User: The target, a bacterial MqsA family antitoxin of a type II toxin-antitoxin system, presents a strand edge flanked by aromatic and charged side chains. How can an 84-residue minibinder satisfy that mixed chemistry?

Target: MHKVQCNYCAGEAFESRQVPYLYEHEGKYLLVPNMPVEVCARCGMEYYDGKTLEETERHFDAIHRHEESPDSMLEVPVKKTAAMA

Starting binder: SIRRVARRARRILEEELPEEYKDVEVIPERDQVVITLKRRDGGPPIQVFLEFPPGDVDSDNPEIDVWFPKGSSRELKKVVRKVV

The predicted pose of the binder on its target:
Amino acid sequence: MHKVQCNYCAGEAFESRQVPYLYEHEGKYLLVPNMPVEVCARCGMEYYDGKTLEETERHFDAIHRHEESPDSMLEVPVKKTAAMA
Amino acid sequence: SIRRVARRARRILEEELPEEYKDVEVIPERDQVVITLKRRDGGPPIQVFLEFPPGDVDSDNPEIDVWFPKGSSRELKKVVRKVV
């Protein structure tokens, strides 16, 4: 648990949560459904553990280099915005 | 120690500051080092925390937990990893 004040609101209370996190790099994606995050209870700013982020990036790279298999695959519908018109 | 880690962080980040940032401030506190990075594009500054475990603040080899705000780049994380 953090003992620090949030840098956006000076709040001192943080909540540990797990959230879906869609990691994107160079147009490729990896979904992490249970990403641990510390959330400032006052303003909602999210803070991520550096070791977990490093692990995510390592898995992302290995999966997209076909050196590691993902746990599952999801089909994601794609729809272009009307802004192209 | 926490002060040694803060001095090392300052040296590394001043030398290898990723291009999206224009300035860095490093402040040691009781059980953390607060790294403040000013954005070159004028957006709000970000802070990275180096959290020391209780009882390890004065250790030669503390197990430091690093906390990044949402959207921190790979380059920033690589540079901060050299500190810890």
């Amino acid at each position: 648990m953090h003992k620090v004040q949030c840098n956006y609101c000076a709040g001192e209370a943080f909540e540990s949560r797990q959230v879906p996190y869609l990691y994107e790099h160079e147009g490729k994606y990896l979904l992490v459904p249970n990403m641990p995050v510390e959330v400032c209870a006052r303003c909602g700013m999210e803070y991520y553990d550096g070791k977990t982020l490093e692990e995510t990036e390592r898995h992302f790279d290995a999966i997209h280099r076909h050196e590691e298999s993902p746990d599952s695959m999801l089909e994601v519908p794609v729809k272009k915005t009307a802004a192209m018109a | 120690s926490i002060r040694r880690v803060a001095r090392r962080a300052r040296r590394i980040l001043e030398e290898e500051l990723p291009e999206e940032y224009k300035d860095v401030e490093v402040i040691p506190e009781r059980d953390q080092v607060v790294i403040t990075l000013k954005r070159r594009d004028g957006g709000p500054p970000i802070q990275v925390f180096l959290e020391f475990p209780p009882g390890d603040v004065d250790s030669d080899n503390p197990e430091i937990d690093v906390w990044f705000p949402k959207g921190s780049s790979r380059e920033l994380k690589k540079v901060v990893r050299k500190v810890v």

Expert: It starts by pairing its fourth strand with the target's backbone, while its third strand meets the target's N-terminal loop and its second helix faces acidic residues. All structures and binding outcomes here are computed, not measured.

User: Predict the consequence of E51D+W67Y for target engagement.

Expert: Probably no change. In the third strand, Asp51 gains a hydrogen bond to the backbone of target His2. In the fourth, Tyr67 touches target Met1 but loses tryptophan's packing on Tyr47 and Tyr48. These effects may cancel, and the starting design stays.

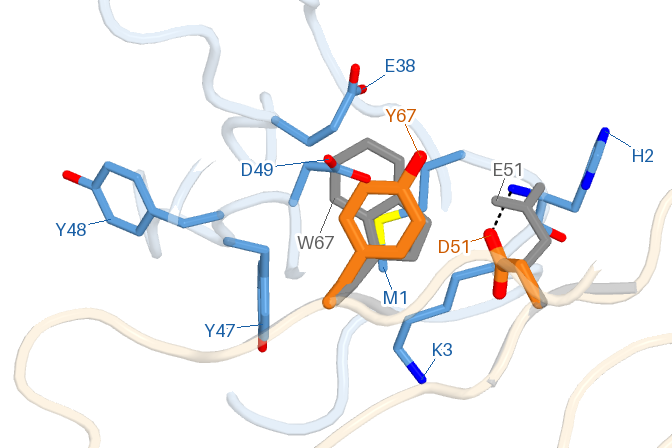
E51D+W67Y near target His2, Tyr47 and Tyr48, with old side chains gray, new ones orange and target residues blue. These views use one predicted model apiece and draw its polar contacts as dashes; the text goes by what most predictions agree on, which may be fewer bonds.

User: Does I27T+D31N+W67Y improve complementarity?

Expert: No, predicted binding is about level, so nothing is kept. Binder position 27 makes no steady contact. Asn31 gives up a loop salt bridge to target Lys3, whose backbone Tyr67 now hydrogen-bonds.

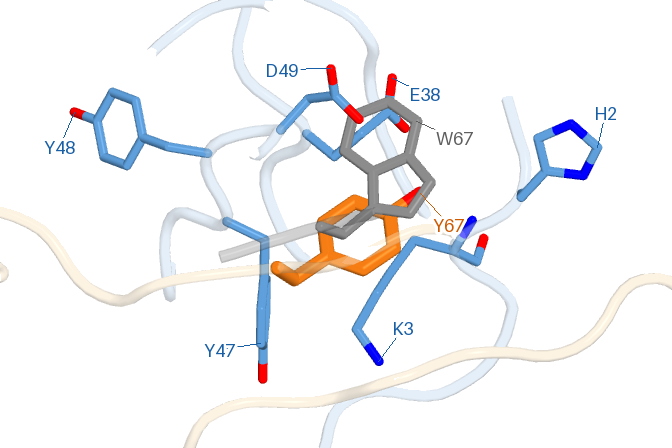
W67Y near target Lys3 and Tyr47.

User: Does Q47F+R74K hurt or help?

Expert: It is predicted to help, and becomes the best design so far. Third-strand Phe47 trades a hydrogen bond to target Asn7 for packing and a backbone hydrogen bond with Tyr8, plausibly a good partner for a ring. Helical Lys74 switches the salt bridge from target Asp61 to Glu24. Either could be responsible.

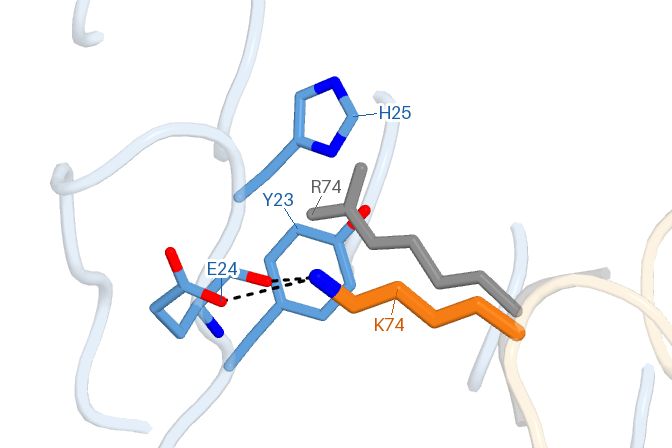
R74K near target Tyr23, Glu24 and His25, with the old binder laid onto the new pose.

User: Does E51P+F68L cost us anything?

Expert: Yes, a large predicted loss, with no reliable bound structure. Binder Phe68 normally pairs with target Tyr48's backbone and rests on Gly50 and Leu53. Leucine may cover that patch poorly, or proline may disrupt the third strand.

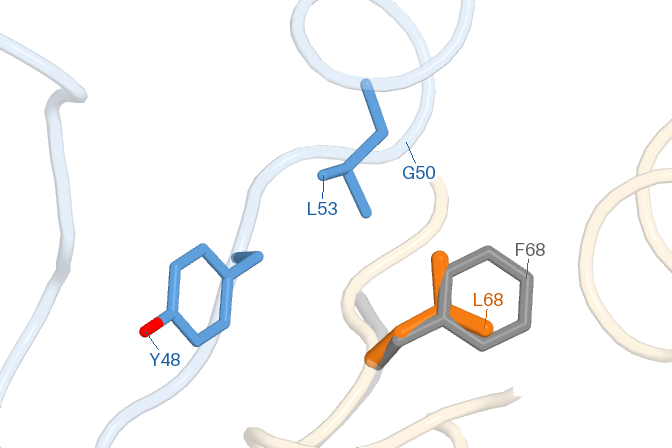
F68L near target Tyr48, Gly50 and Leu53.

User: Should we expect improvement from E29R+K77R?

Expert: Yes, improvement is expected, and both carry forward. Loop residue Arg29 only grazes target Asn7. Helical Arg77 keeps lysine's packing on target Leu53 and adds a salt bridge to Glu57, perhaps through its longer reach. Binder Arg81 also gains a bridge to target Glu54.

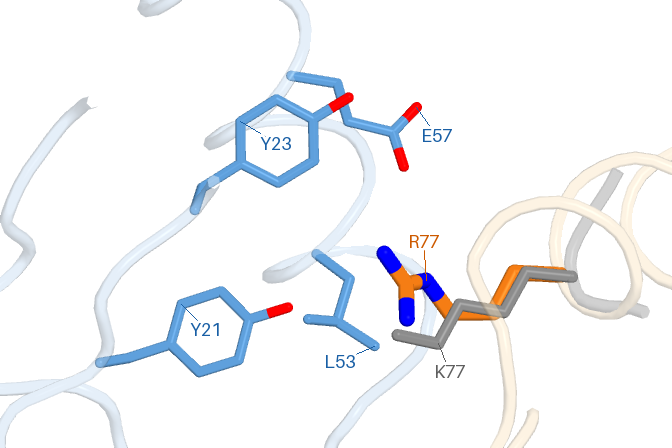
K77R near target Leu53 and Glu57.

User: Is F47V+R81G an upgrade?

Expert: No, a predicted downgrade. Val47 loses target Tyr8, and Gly81 removes the helix's salt bridges to target Glu54 and Glu57. Both losses could matter.

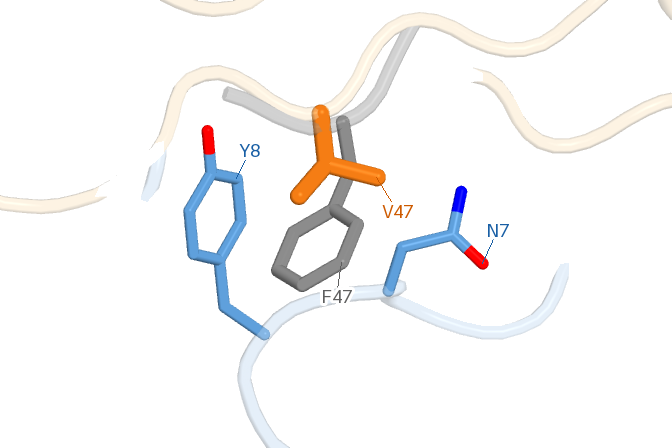
F47V near target Asn7 and Tyr8.

User: What would P45W+F68V do to engagement?

Expert: Probably weaken it greatly, and no convincing complex emerges. Valine removes the ring covering target Gly50 and Leu53, while tryptophan crowds into a loop position that hydrogen-bonded to target Tyr8. Their effects cannot be separated.

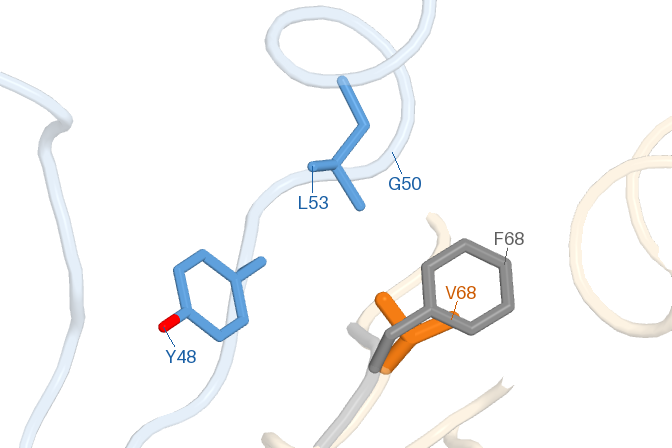
F68V near target Gly50 and Leu53.

User: Does F47V+K70Y improve the fit?

Expert: No, predicted binding worsens. Val47 retains its partners this time, though with less surface to offer. In the loop, Tyr70 keeps the backbone bond to target Glu46 but stops packing against it, and binder Glu51 loses its bond to target His2.

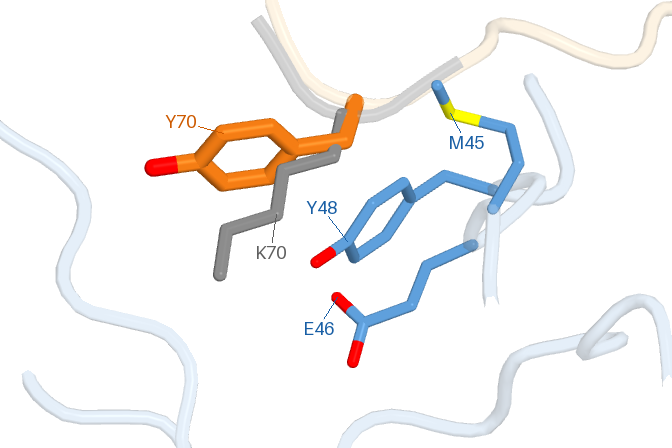
K70Y near target Glu46 and Tyr48.

User: Would I46Q+F49M+K74R help or hurt?

Expert: It is predicted to help greatly, giving a new best design so far. Third-strand Met49 keeps phenylalanine's contacts with target Val4, Asn7 and Tyr47, exchanging Cys6 for Met1; its flexibility may suit this irregular surface. Arg74 bridges target Glu57 and Asp61, while Gln46 makes no steady contact. Binder Gln32 also gains hydrogen bonds to target Gln5 and Asn7. The credit belongs to the set.

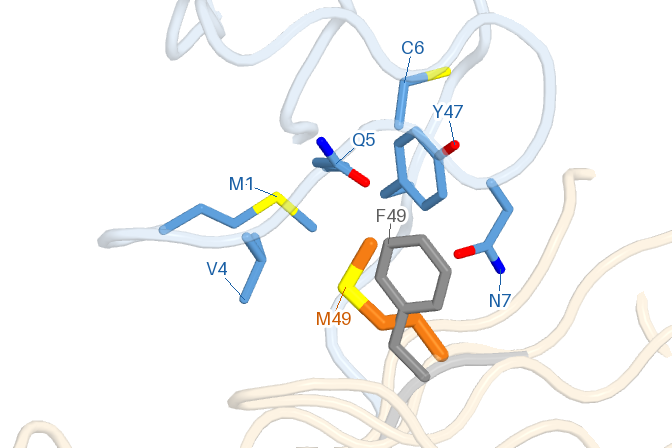
F49M near target Met1, Val4, Asn7 and Tyr47.

User: Is there a cost to E51L+F68E?

Expert: Yes, a heavy one in the prediction. Leu51 cannot make glutamate's hydrogen bond to target His2. Glu68 preserves the strand pairing but puts charge against nonpolar target Gly50 and Leu53, which is probably unfavorable.

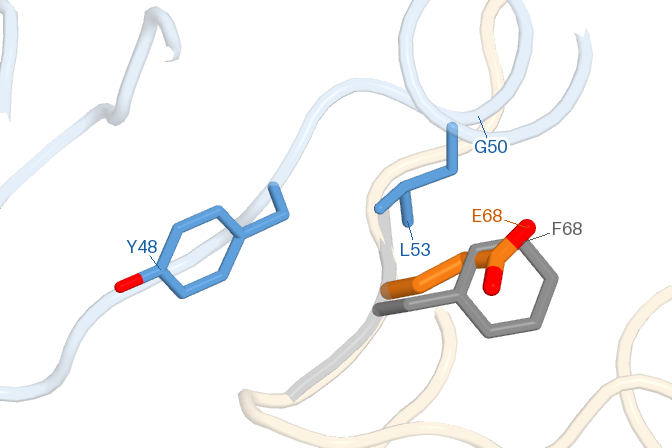
F68E near target Tyr48, Gly50 and Leu53.

User: Should M49E+P69S improve the binder?

Expert: No, expect a steep decline. Glu49 hydrogen-bonds to target Asn7 but abandons Met1, Val4 and Tyr47. Loop residue Ser69 gains packing on target Met45 and Tyr47, apparently too little to compensate.

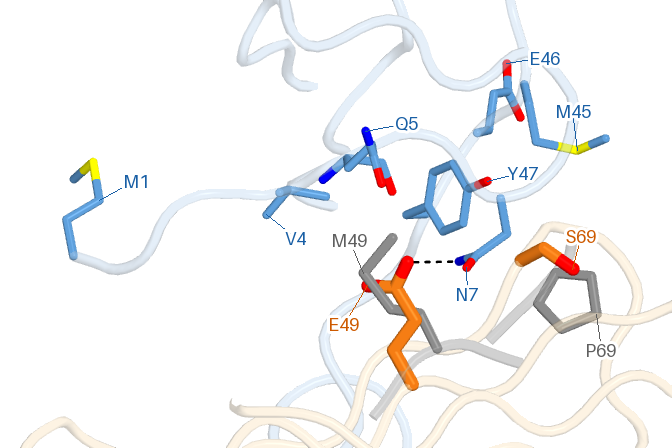
M49E+P69S near target Val4, Asn7, Met45 and Tyr47.

User: Is M49F+R77K a step up?

Expert: No, a large predicted downgrade. Phe49 misses target Met1 and Val4. Lys77 still bridges target Glu57 but loses arginine's hydrogen bond and packing with Tyr23. This supports the two earlier choices jointly.

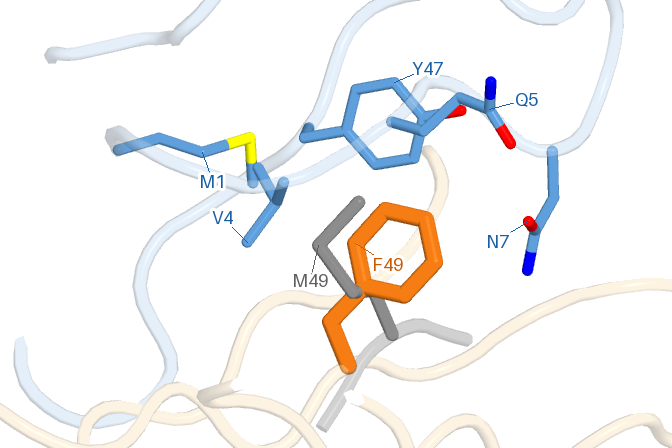
M49F near target Met1, Val4 and Tyr47.

User: Predict the effect of F47W+E51M.

Expert: Probably much weaker engagement. Trp47, though larger, loses target Tyr8, and Met51 loses target Met1 and the His2 hydrogen bond. Binder Gln32 and Val48 also release target Asn7, suggesting a poorer fit along that loop.

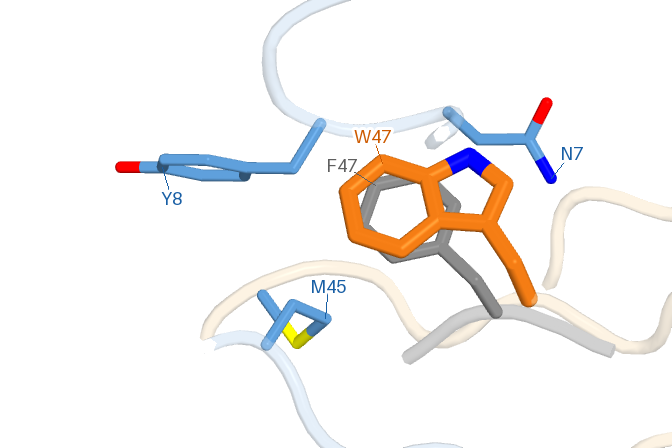
F47W near target Asn7, Tyr8 and Met45.

User: Does K38R+F47Q+F68Y make a better interface?

Expert: No, modelled binding worsens. Second-strand Arg38 makes no steady contact. Gln47 hydrogen-bonds to target Asn7 but loses Met45. Tyr68 keeps phenylalanine's contacts, though its hydroxyl may suit the nonpolar patch less well.

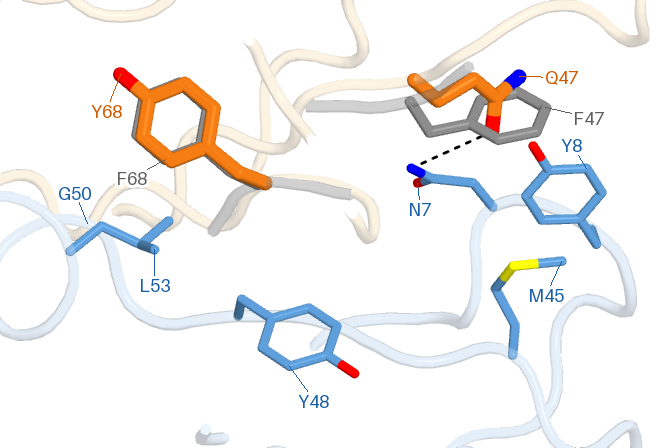
F47Q+F68Y near target Asn7, Met45, Gly50 and Leu53.

User: Help or harm from F68Q+S72T+R81Y?

Expert: Severe predicted harm, with no dependable binding position. Gln68 replaces a nonpolar ring with an amide, and Tyr81 cannot form arginine's salt bridge to target Glu54. Both are likelier causes than the change at binder Ser72, a loop residue with only marginal contact.

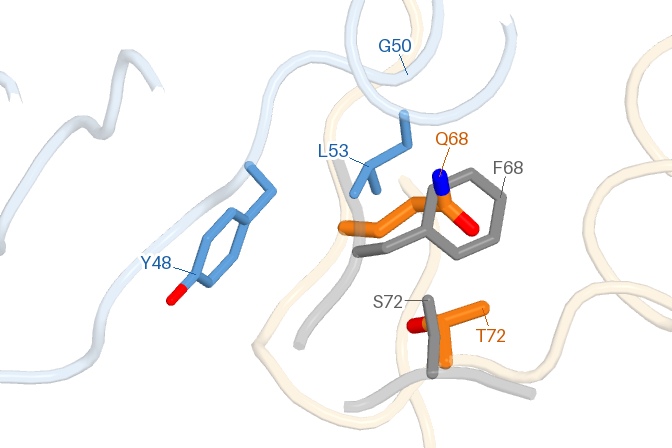
F68Q+S72T near target Tyr48, Gly50 and Leu53.

User: Do we lose anything with Q32H+E51L?

Expert: Yes, predicted binding falls sharply. Second-strand His32 merely brushes target Lys3, losing glutamine's hydrogen bonds to Gln5 and Asn7. Leu51 loses the bond to target His2. The N-terminal loop seems to need these polar partners.

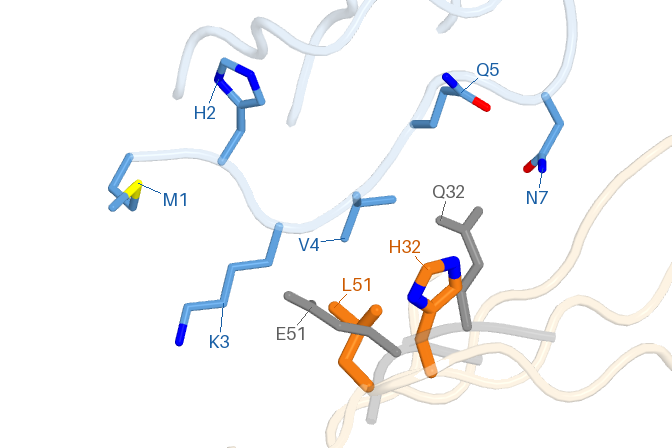
Q32H+E51L near target His2, Gln5 and Asn7.

User: Can we expect a gain from V66E+W67F+F68Y?

Expert: No, expect a large decline. The fourth strand keeps its backbone bonds to target Gly50 and Tyr48, but Phe67 loses tryptophan's packing on target Glu38 and Tyr48. Glu66 also brings charge near an acidic region. Backbone pairing alone appears insufficient.

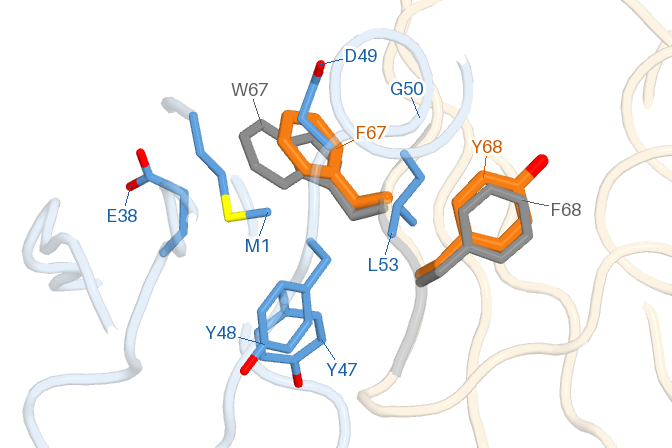
W67F+F68Y near target Glu38, Tyr48 and Leu53.

User: Would F47H+E63K be an upgrade?

Expert: No, more of a predicted sidegrade, and it is not kept. His47 still packs on target Asn7 and Tyr8 but loses Met45. Lys63 removes a loop salt bridge to target Lys51. The contacts do not explain why these losses are tolerated.

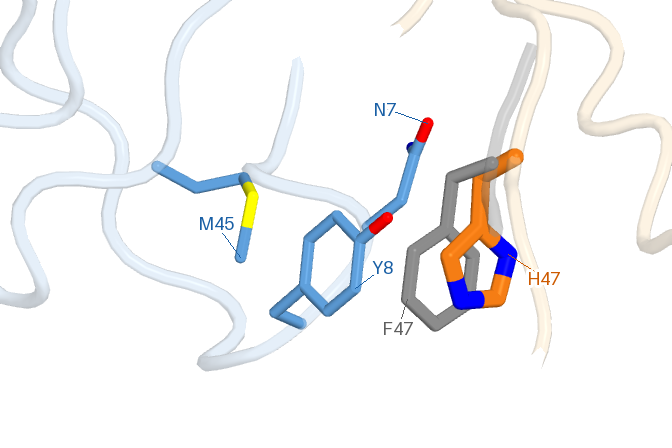
F47H near target Asn7, Tyr8 and Met45.

User: How would F68N+R74Y affect engagement?

Expert: Probably much weaker. Asn68 keeps the backbone bond but loses packing on target Gly50. Tyr74 still touches target His25 and Glu57, but lacks the charge to bridge Glu57 and Asp61.

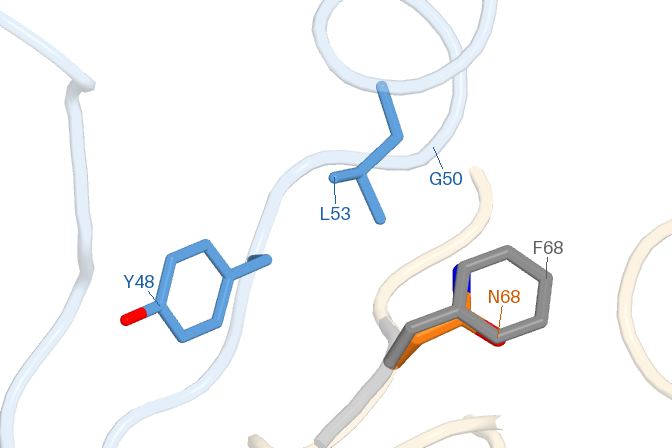
F68N near target Tyr48, Gly50 and Leu53.

User: Which design is best overall, and what does this target want?

Expert: The round nine design, predicted to bind far better than the start, with a confidently modelled interface. It carries E29R+I46Q+Q47F+F49M+K77R, with position 74 back to arginine.

Final binder: SIRRVARRARRILEEELPEEYKDVEVIPRRDQVVITLKRRDGGPPQFVMLEFPPGDVDSDNPEIDVWFPKGSSRELRKVVRKVV

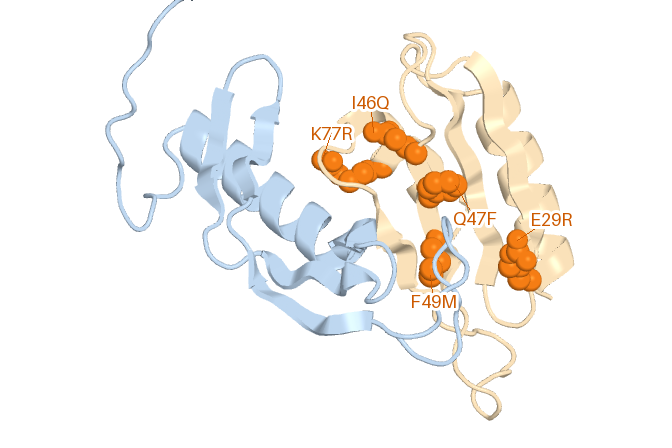
The whole final complex, target pale blue and binder pale orange, with side chains that differ from the start as orange spheres.

The predictions favor a fourth strand paired with the target's backbone through binder Val66 and Phe68, with a large aromatic at 67 and phenylalanine covering target Gly50 and Leu53. Every design replacing Phe68 fares worse, though each has other substitutions too.

Against the target's N-terminal loop, they favor flexible, nonpolar methionine at binder position 49, a modest ring at 47, and hydrogen-bonding side chains at 32 and 51. Against target Glu54, Glu57 and Asp61, they favor binder arginines at 74, 77 and 81.

On these combined substitutions, the predictions argue against small or polar side chains at binder position 68, charge at 49, nonpolar replacements at 51, and removing positive charge from the second helix.